The surface this binder covers on HypA, a hydrogenase maturation factor from Chloroflexota, runs from one face of a helix, across the exposed edge of a β-strand, to a neighbouring patch of leucines and charged side chains.

The target sequence is MHELSVTEHILNLALQYAEKNQATRVTDIYLVIGRLSSFVDDSIQFYWDLISQNTLCEGAALHFERVPARLLCLNCEQEFEIHTELAPCPNCFSTRVKVLTGEEFYLDSIAIETTTEKENEQSSDHC

The starting design, a 65-residue minibinder, is NPPPPGVVHIPVMVIELDGDLLVVVVRQGDKPPVVLRRFRRDDPRFTAAAAQRLFDEFMRRYLAQ

This is the structural model for those sequences.
Amino acid sequence: MHELSVTEHILNLALQYAEKNQATRVTDIYLVIGRLSSFVDDSIQFYWDLISQNTLCEGAALHFERVPARLLCLNCEQEFEIHTELAPCPNCFSTRVKVLTGEEFYLDSIAIETTTEKENEQSSDHC
Amino acid sequence: NPPPPGVVHIPVMVIELDGDLLVVVVRQGDKPPVVLRRFRRDDPRFTAAAAQRLFDEFMRRYLAQ
Repeated sequence: MHELSVTEHILNLALQYAEKNQATRVTDIYLVIGRLSSFVDDSIQFYWDLISQNTLCEGAALHFERVPARLLCLNCEQEFEIHTELAPCPNCFSTRVKVLTGEEFYLDSIAIETTTEKENEQSSDHC
Repeated sequence: NPPPPGVVHIPVMVIELDGDLLVVVVRQGDKPPVVLRRFRRDDPRFTAAAAQRLFDEFMRRYLAQ
């Protein structure tokens, strides 16, 4: 498990989208963590604080939203949710299940600041 | 409702069910979803890695625009 690698990927995405949207600062990072994910908020926060220094994301507040896992039973074809750990199908008790969602850890959105609109629509050609 | 000012949504891959199909879909805020691929539920080629590869290709093309 590479919590640092995942945190670096999230930072790179946040920076790419901040730059694409001409941000001067990123103030908030909105993360989604599935209930079956092994990632822990405190570990992600620790790595974030280290790697975000001297970037547009320095000092950004991290927001973690946890979501239930969704599974598909391959035996009886029922979809079901679980909130803590993998479990057999509640209908037929088969262990042949496929995880549809709930193992993910991803960047949902960022909150950014821009300049107060320089009144120049061609900002990239401001030279 | 419009998104709050200054919020930028990132594309995310989602696995959805459509009848007997598993659908690899990209969602981004209120934008129309983009279907990357459909698999039958019992298709052995549907794996987390295969879905991730489809999404990585999408992101590469998307960001190159």

Every structure and effect described here comes from computational prediction, and none has been confirmed by experiment.

At the start, the binder's first strand pairs with the target's edge strand, its Gly6, Val8 and Ile10 making backbone hydrogen bonds to target Ile112, Ile110 and Asp108. The binder's helix leans on target Tyr17, while its second strand and a loop reach the patch around target Leu72, Lys98 and Leu100. Each variant mutates the binder and is compared with the baseline, the best design so far.

His9→Val + Leu22→Asn is predicted to bind more weakly than the starting design. In the first strand, His9 rests against target Ser109, whereas valine only grazes that residue and Asp108. In the third strand, asparagine gives up the leucine's light contact with target Leu72, Lys98 and Leu100, and binder Leu17, Arg41 and Phe46 also lose contacts around that patch. Either mutation could be responsible.

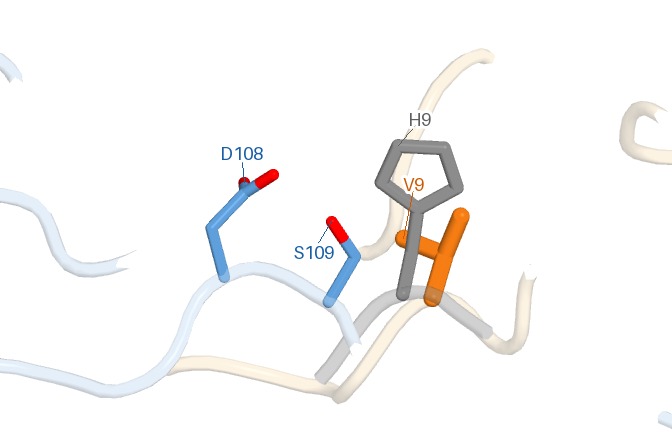
His9→Val beside target Asp108 and Ser109, with the old side chain in gray, the new one in orange and target residues in blue. In every panel, a dashed line is a polar contact in that particular model; the text counts only contacts that most of the models share.

With Leu17→His + Met59→Trp, predicted binding is far weaker. Binder Leu17, in the second strand, lies against target Glu79 and Leu100, and Met59, in the helix, against target Tyr17. The variant cannot be placed reliably, so we can only infer that a more polar ring at one site or extra bulk at the other fits poorly.

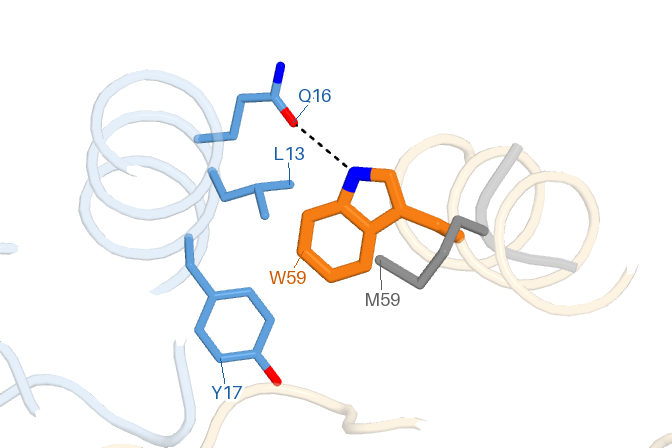
Met59→Trp with target Leu13, Gln16 and Tyr17.

Val7→Ile + Leu17→Tyr leaves predicted binding about the same. The larger isoleucine turns a glancing first-strand contact into proper packing on target Ala111. Tyrosine, however, only brushes target Lys98 and Leu100, and binder Arg41 and Phe46 lose contacts nearby. Gain and loss may cancel, and neither mutation is kept.

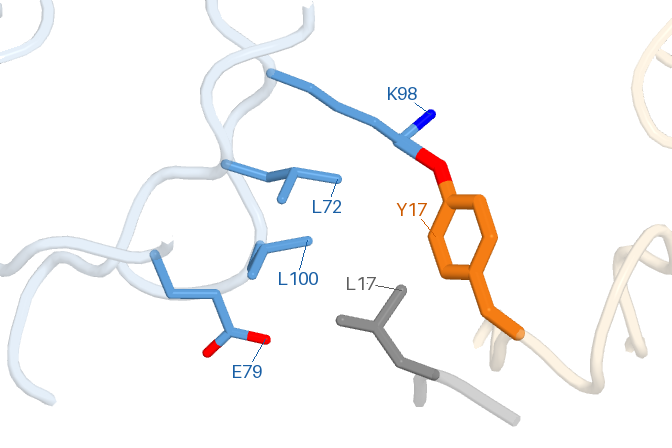
Leu17→Tyr among target Leu72, Glu79, Lys98 and Leu100.

The variant Val8→Glu + Ile15→Arg is predicted to bind much more weakly. Val8 normally nestles between the target's helix and strand, against Tyr17, Asn21, Ile110 and Ile112, while binder Ile15 covers target Leu100. No dependable complex emerges, plausibly because both mutations put a charge where a hydrophobic side chain was packed.

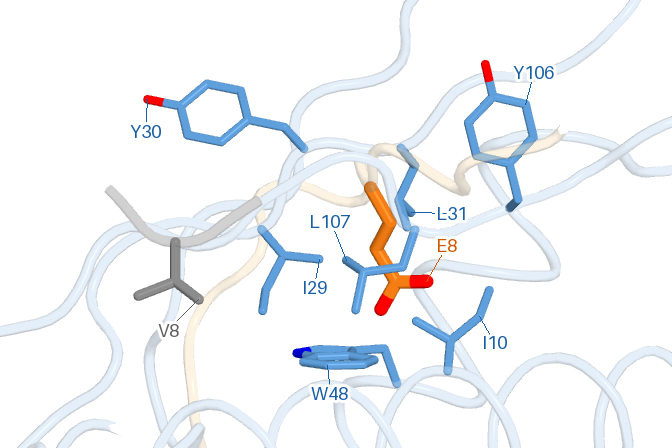
Val8→Glu, overlaid on the baseline pose, with target residues including Ile29, Leu31, Tyr106 and Leu107.

Ala48→Arg makes no appreciable difference to predicted binding. This helix alanine has no consistent partner, and arginine reaches out to form a salt bridge with target Glu103. Surface ion pairs often gain little over contact with water, which may apply here. The starting design remains the baseline.

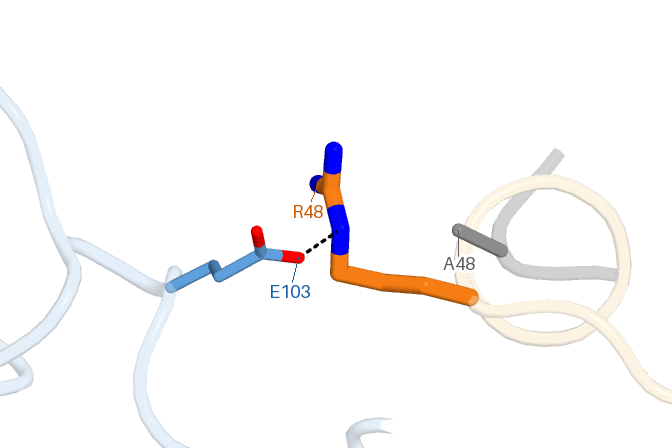
Ala48→Arg and target Glu103.

For Gly6→Pro, predicted binding is essentially unchanged. The backbone hydrogen bond to target Ile112 survives, and the ring adds packing against target Ile112 and Glu117. These extra contacts at the start of the strand bring no evident benefit, and glycine stays.

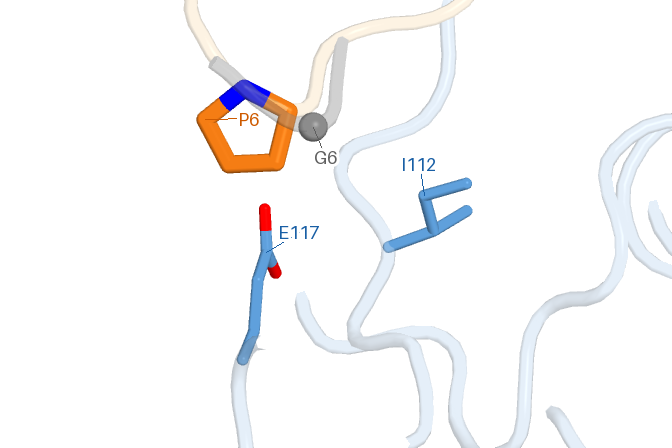
Gly6→Pro next to target Ile112 and Glu117.

Ile10→Leu is predicted to bind more tightly and becomes the baseline. Leucine keeps the backbone bond to target Asp108 and the packing on target Tyr17 and Leu107, while its other contact shifts from Asp108 to Ser109. Target Tyr17 also changes partners, losing binder Pro11 and Met59 but gaining hydrogen bonds with Gln28 and the backbone of His9. Moving the side-chain branch one carbon outward may let this region settle better in this particular design.

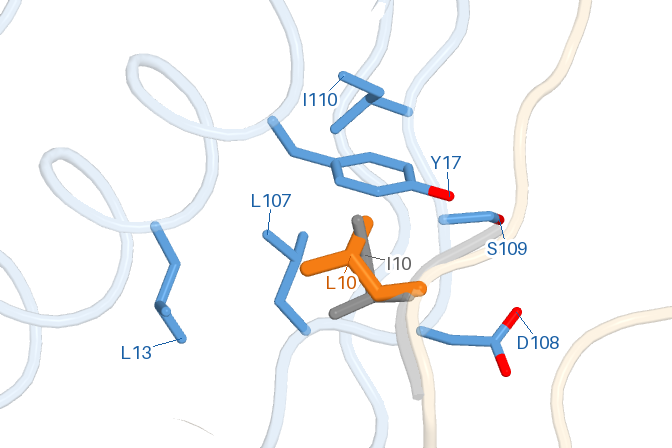
Ile10→Leu amid target Leu13, Tyr17 and Leu107 through Ile110.

Leu22→Pro + Asp43→Gln weakens predicted binding sharply. In the new baseline, Leu22 touches target Leu100 and the loop backbone at Asp43 hydrogen-bonds to target Lys98. Neither replacement holds a contact, and binder Ile15 and Arg41 lose packing too. Proline lacks a backbone NH and may distort the third strand, though its effect is not separated from the glutamine's.

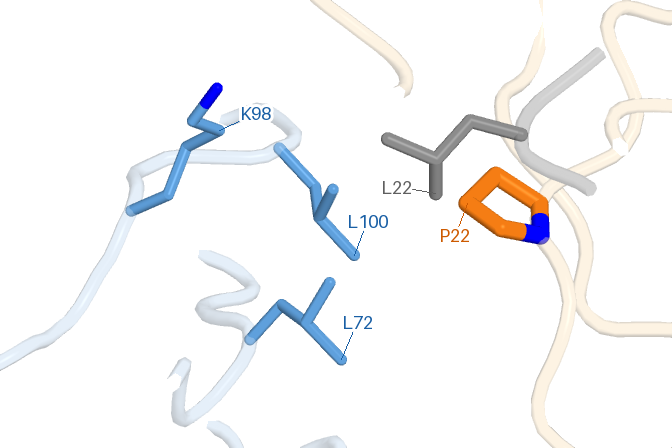
Leu22→Pro with target Leu72, Lys98 and Leu100.

Combining Ile15→Glu + Leu63→Lys gives a design expected to bind far more weakly. Ile15 had been lying against target Leu100 and Thr101, with a backbone bond to target Arg70, and Leu63 in the helix against target Gln16. The variant has no trustworthy placement to inspect, but trading hydrophobic packing for charges is a likely cause.

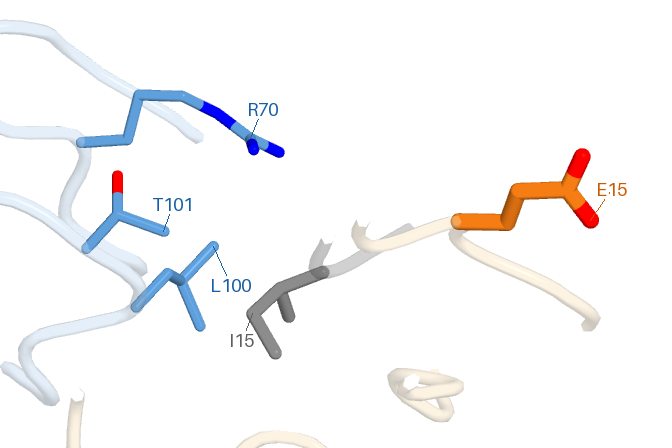
Ile15→Glu, superimposed on the baseline pose, near target Arg70, Leu100 and Thr101.

Arg41→Ile + Ala48→Arg is predicted to bind more tightly, and both mutations carry forward. In the loop, isoleucine preserves the contact with target Leu72 and the backbone bond to target Lys98, and it packs against target Glu77 where arginine made a hydrogen bond. Arg48 again pairs with target Glu103. Since Ala48→Arg alone was neutral, a compact hydrophobic residue at 41 is an attractive explanation, but that comparison used an earlier baseline and the two may act together.

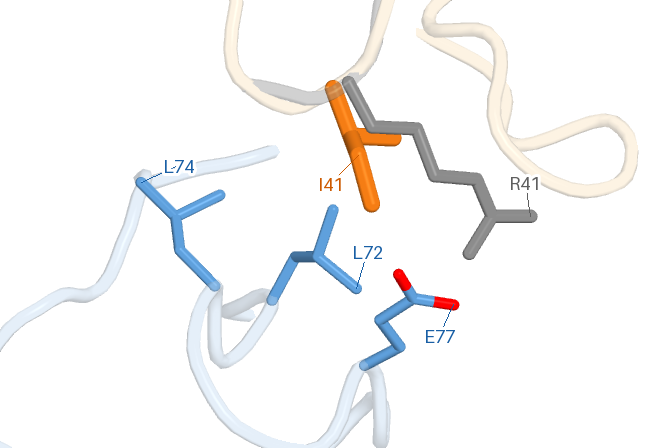
Arg41→Ile beside target Leu72, Leu74 and Glu77.

After Val8→Thr, the design is predicted to bind more weakly. The backbone bond to target Ile110 remains, but side-chain packing on target Tyr17, Asn21, Ile110 and Ile112 disappears. Threonine has nearly the shape of valine, with a hydroxyl replacing a methyl, so this single mutation suggests that the site needs a nonpolar occupant.

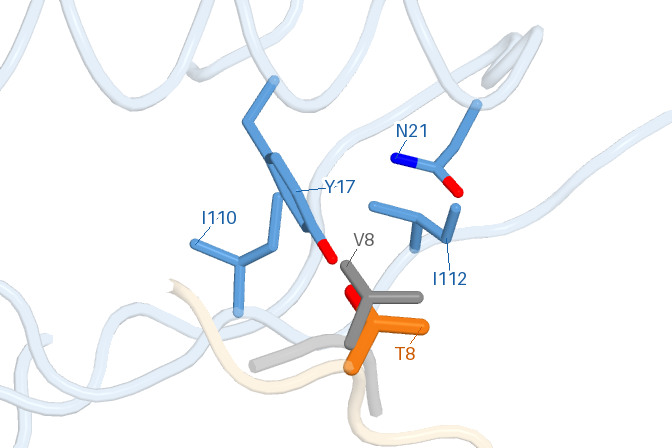
Val8→Thr among target Tyr17, Asn21, Ile110 and Ile112.

Leu10→Ile + Arg48→Asn lowers predicted affinity. Isoleucine loses contact with target Ser109, and the hydrogen bonds from binder His9 and Gln28 to target Tyr17 go as well. Asparagine still hydrogen-bonds to target Glu103 but, being neutral, cannot form the salt bridge. The cost cannot be divided between them.

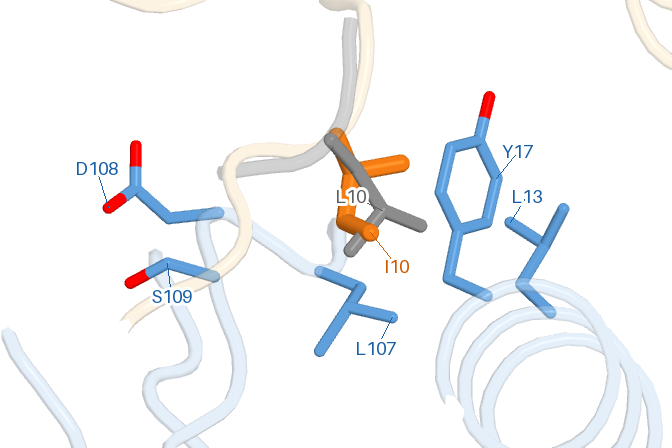
Leu10→Ile with target Leu13, Tyr17, Leu107, Asp108 and Ser109.

The pair Leu10→Phe + Leu63→Phe is predicted to bind much more weakly. Phe10 retains all the leucine's partners and adds target Ile110, while Phe63 settles against target Leu13 and Tyr17 from a position that had hardly touched the target's helix. Binder Val7 loses target Ala111, but the contacts do not account for so large a drop. Two added rings may crowd the helix.

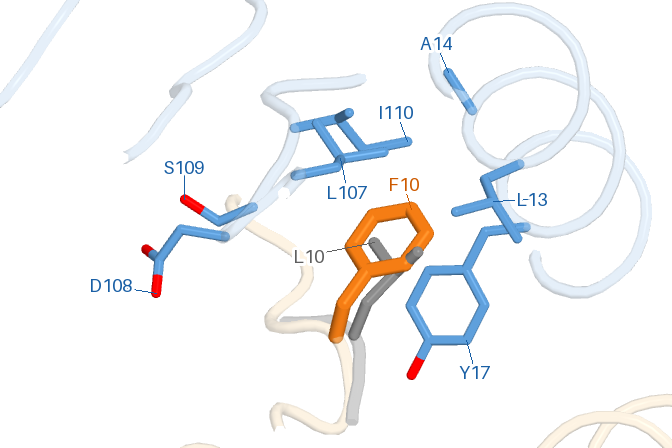
Leu10→Phe amid target Leu13, Ala14, Tyr17 and Leu107 through Ile110.

For Leu10→Ile + Val12→Thr, the prediction is weaker binding. Both positions keep their partners, with threonine in the second strand still against target Tyr106. Elsewhere, binder His9 and Gln28 again lose their bonds to target Tyr17. That rearrangement or the new hydroxyl beside an aromatic ring could contribute.

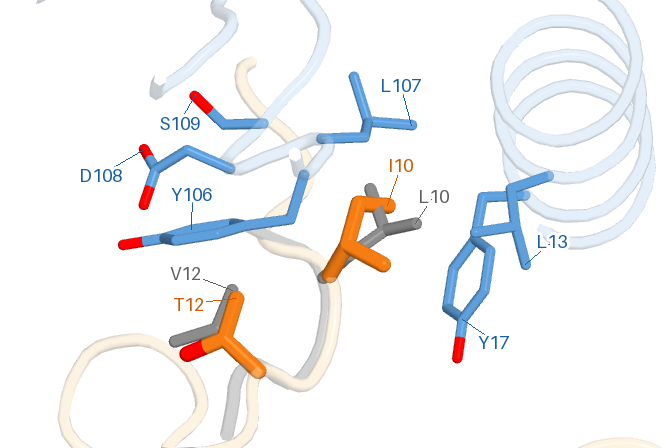
Leu10→Ile + Val12→Thr with target Leu13, Tyr17 and Tyr106 through Ser109.

Phe46→Tyr + Tyr62→Ile is predicted to bind more tightly and takes over as the baseline. Loop residue 46 lies against target Lys98 with either ring. In the helix, Tyr62 had packed on target Tyr17 and Lys20 and hydrogen-bonded to the former, whereas isoleucine only skims both. Target Tyr17 now packs with binder Pro11 and Leu63 and loses its bonds to His9 and Gln28. Nonpolar packing may compensate, but the contacts do not clearly explain the gain, and neither mutation is tested alone.

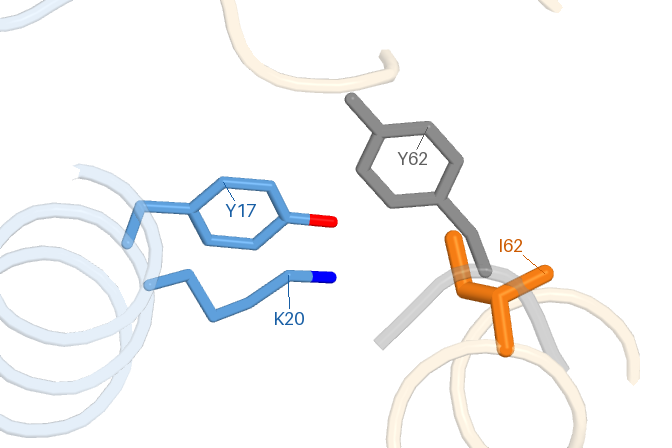
Tyr62→Ile near target Tyr17 and Lys20.

With Leu10→Lys + Tyr46→Glu, predicted affinity falls steeply. Leu10 had been sitting among target Leu13, Tyr17 and Leu107, and Tyr46 along target Lys98. The variant finds no convincing bound arrangement. Burying lysine in that hydrophobic site is probably costly, and any attraction between glutamate and the target's lysine does not rescue the pair.

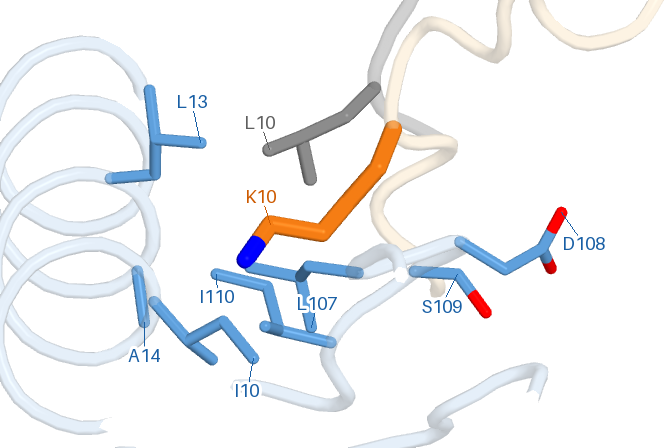
Leu10→Lys, laid onto the baseline pose, with target residues including Leu13, Ala14, Leu107 and Ile110.

Leu10→Ile on its own is predicted to bind about as tightly as the baseline, so leucine stays. Isoleucine loses target Ser109 but keeps the other partners and the backbone bond. Leucine's earlier advantage therefore seems to depend on its surroundings, perhaps on the His9 and Gln28 hydrogen bonds that this baseline already lacks.

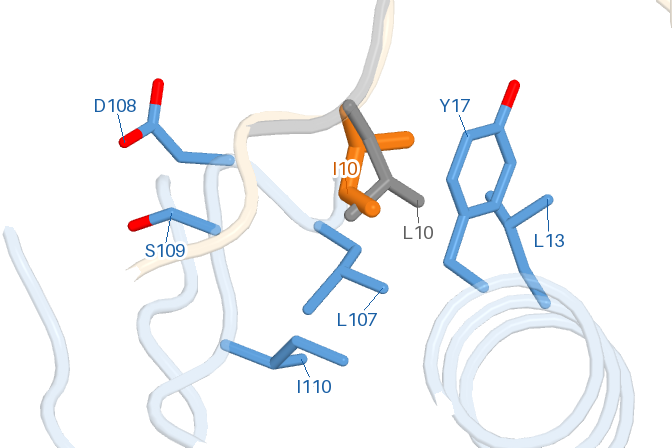
Leu10→Ile among target Leu13, Tyr17 and Leu107 through Ile110.

Val8→Phe + Arg48→Leu is expected to bind far more weakly. Phenylalanine keeps the backbone bond and the contact with target Tyr17, but no longer packs against target Asn21, Ile110 or Ile112, as though too large for the recess. Leucine scarcely reaches target Glu103, and binder Asp43 loses its bond to target Lys98, so both ends of the interface may suffer.

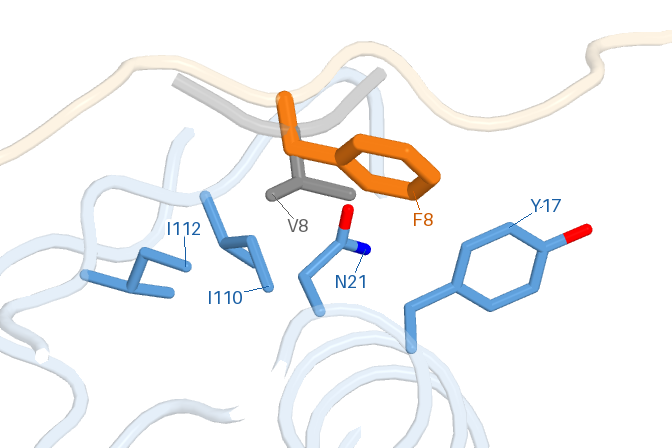
Val8→Phe with target Tyr17, Asn21, Ile110 and Ile112.

The best design overall carries Ile10→Leu + Arg41→Ile + Phe46→Tyr + Ala48→Arg + Tyr62→Ile. It is predicted to bind far more tightly than the start, with a confidently modelled interface.

Its sequence is NPPPPGVVHLPVMVIELDGDLLVVVVRQGDKPPVVLRRFRIDDPRYTRAAAQRLFDEFMRRILAQ

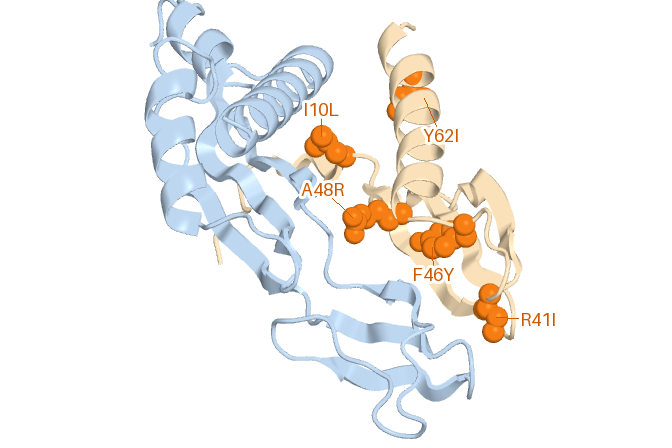
The whole final complex, with the target in pale blue, the binder in pale orange and side chains that differ from the start as orange spheres.

Against this target, the predictions favor a binder strand that pairs through positions 6, 8 and 10 with target Ile112, Ile110 and Asp108, and that fills the space beside the target's helix with modest aliphatic side chains. Valine suits position 8, where even threonine is a setback. Position 10 favors leucine, with isoleucine comparable in the final setting. Around target Tyr17, the favored design uses nonpolar packing from binder Pro11 and Leu63, with Ile62 close by, while Val12 covers target Tyr106.

On the neighbouring patch, the favored combination has binder Leu17 and Ile41 against target Leu72, an aromatic residue at 46 along target Lys98, and backbone bonds from 41 and 43 to that lysine. Arg48 meets target Glu103, though it shows no benefit alone. The predictions argue against charges at 8, 10 and 15, phenylalanine at 8 or 10, and proline in the third strand, with the caution that each of these is seen only alongside a second mutation.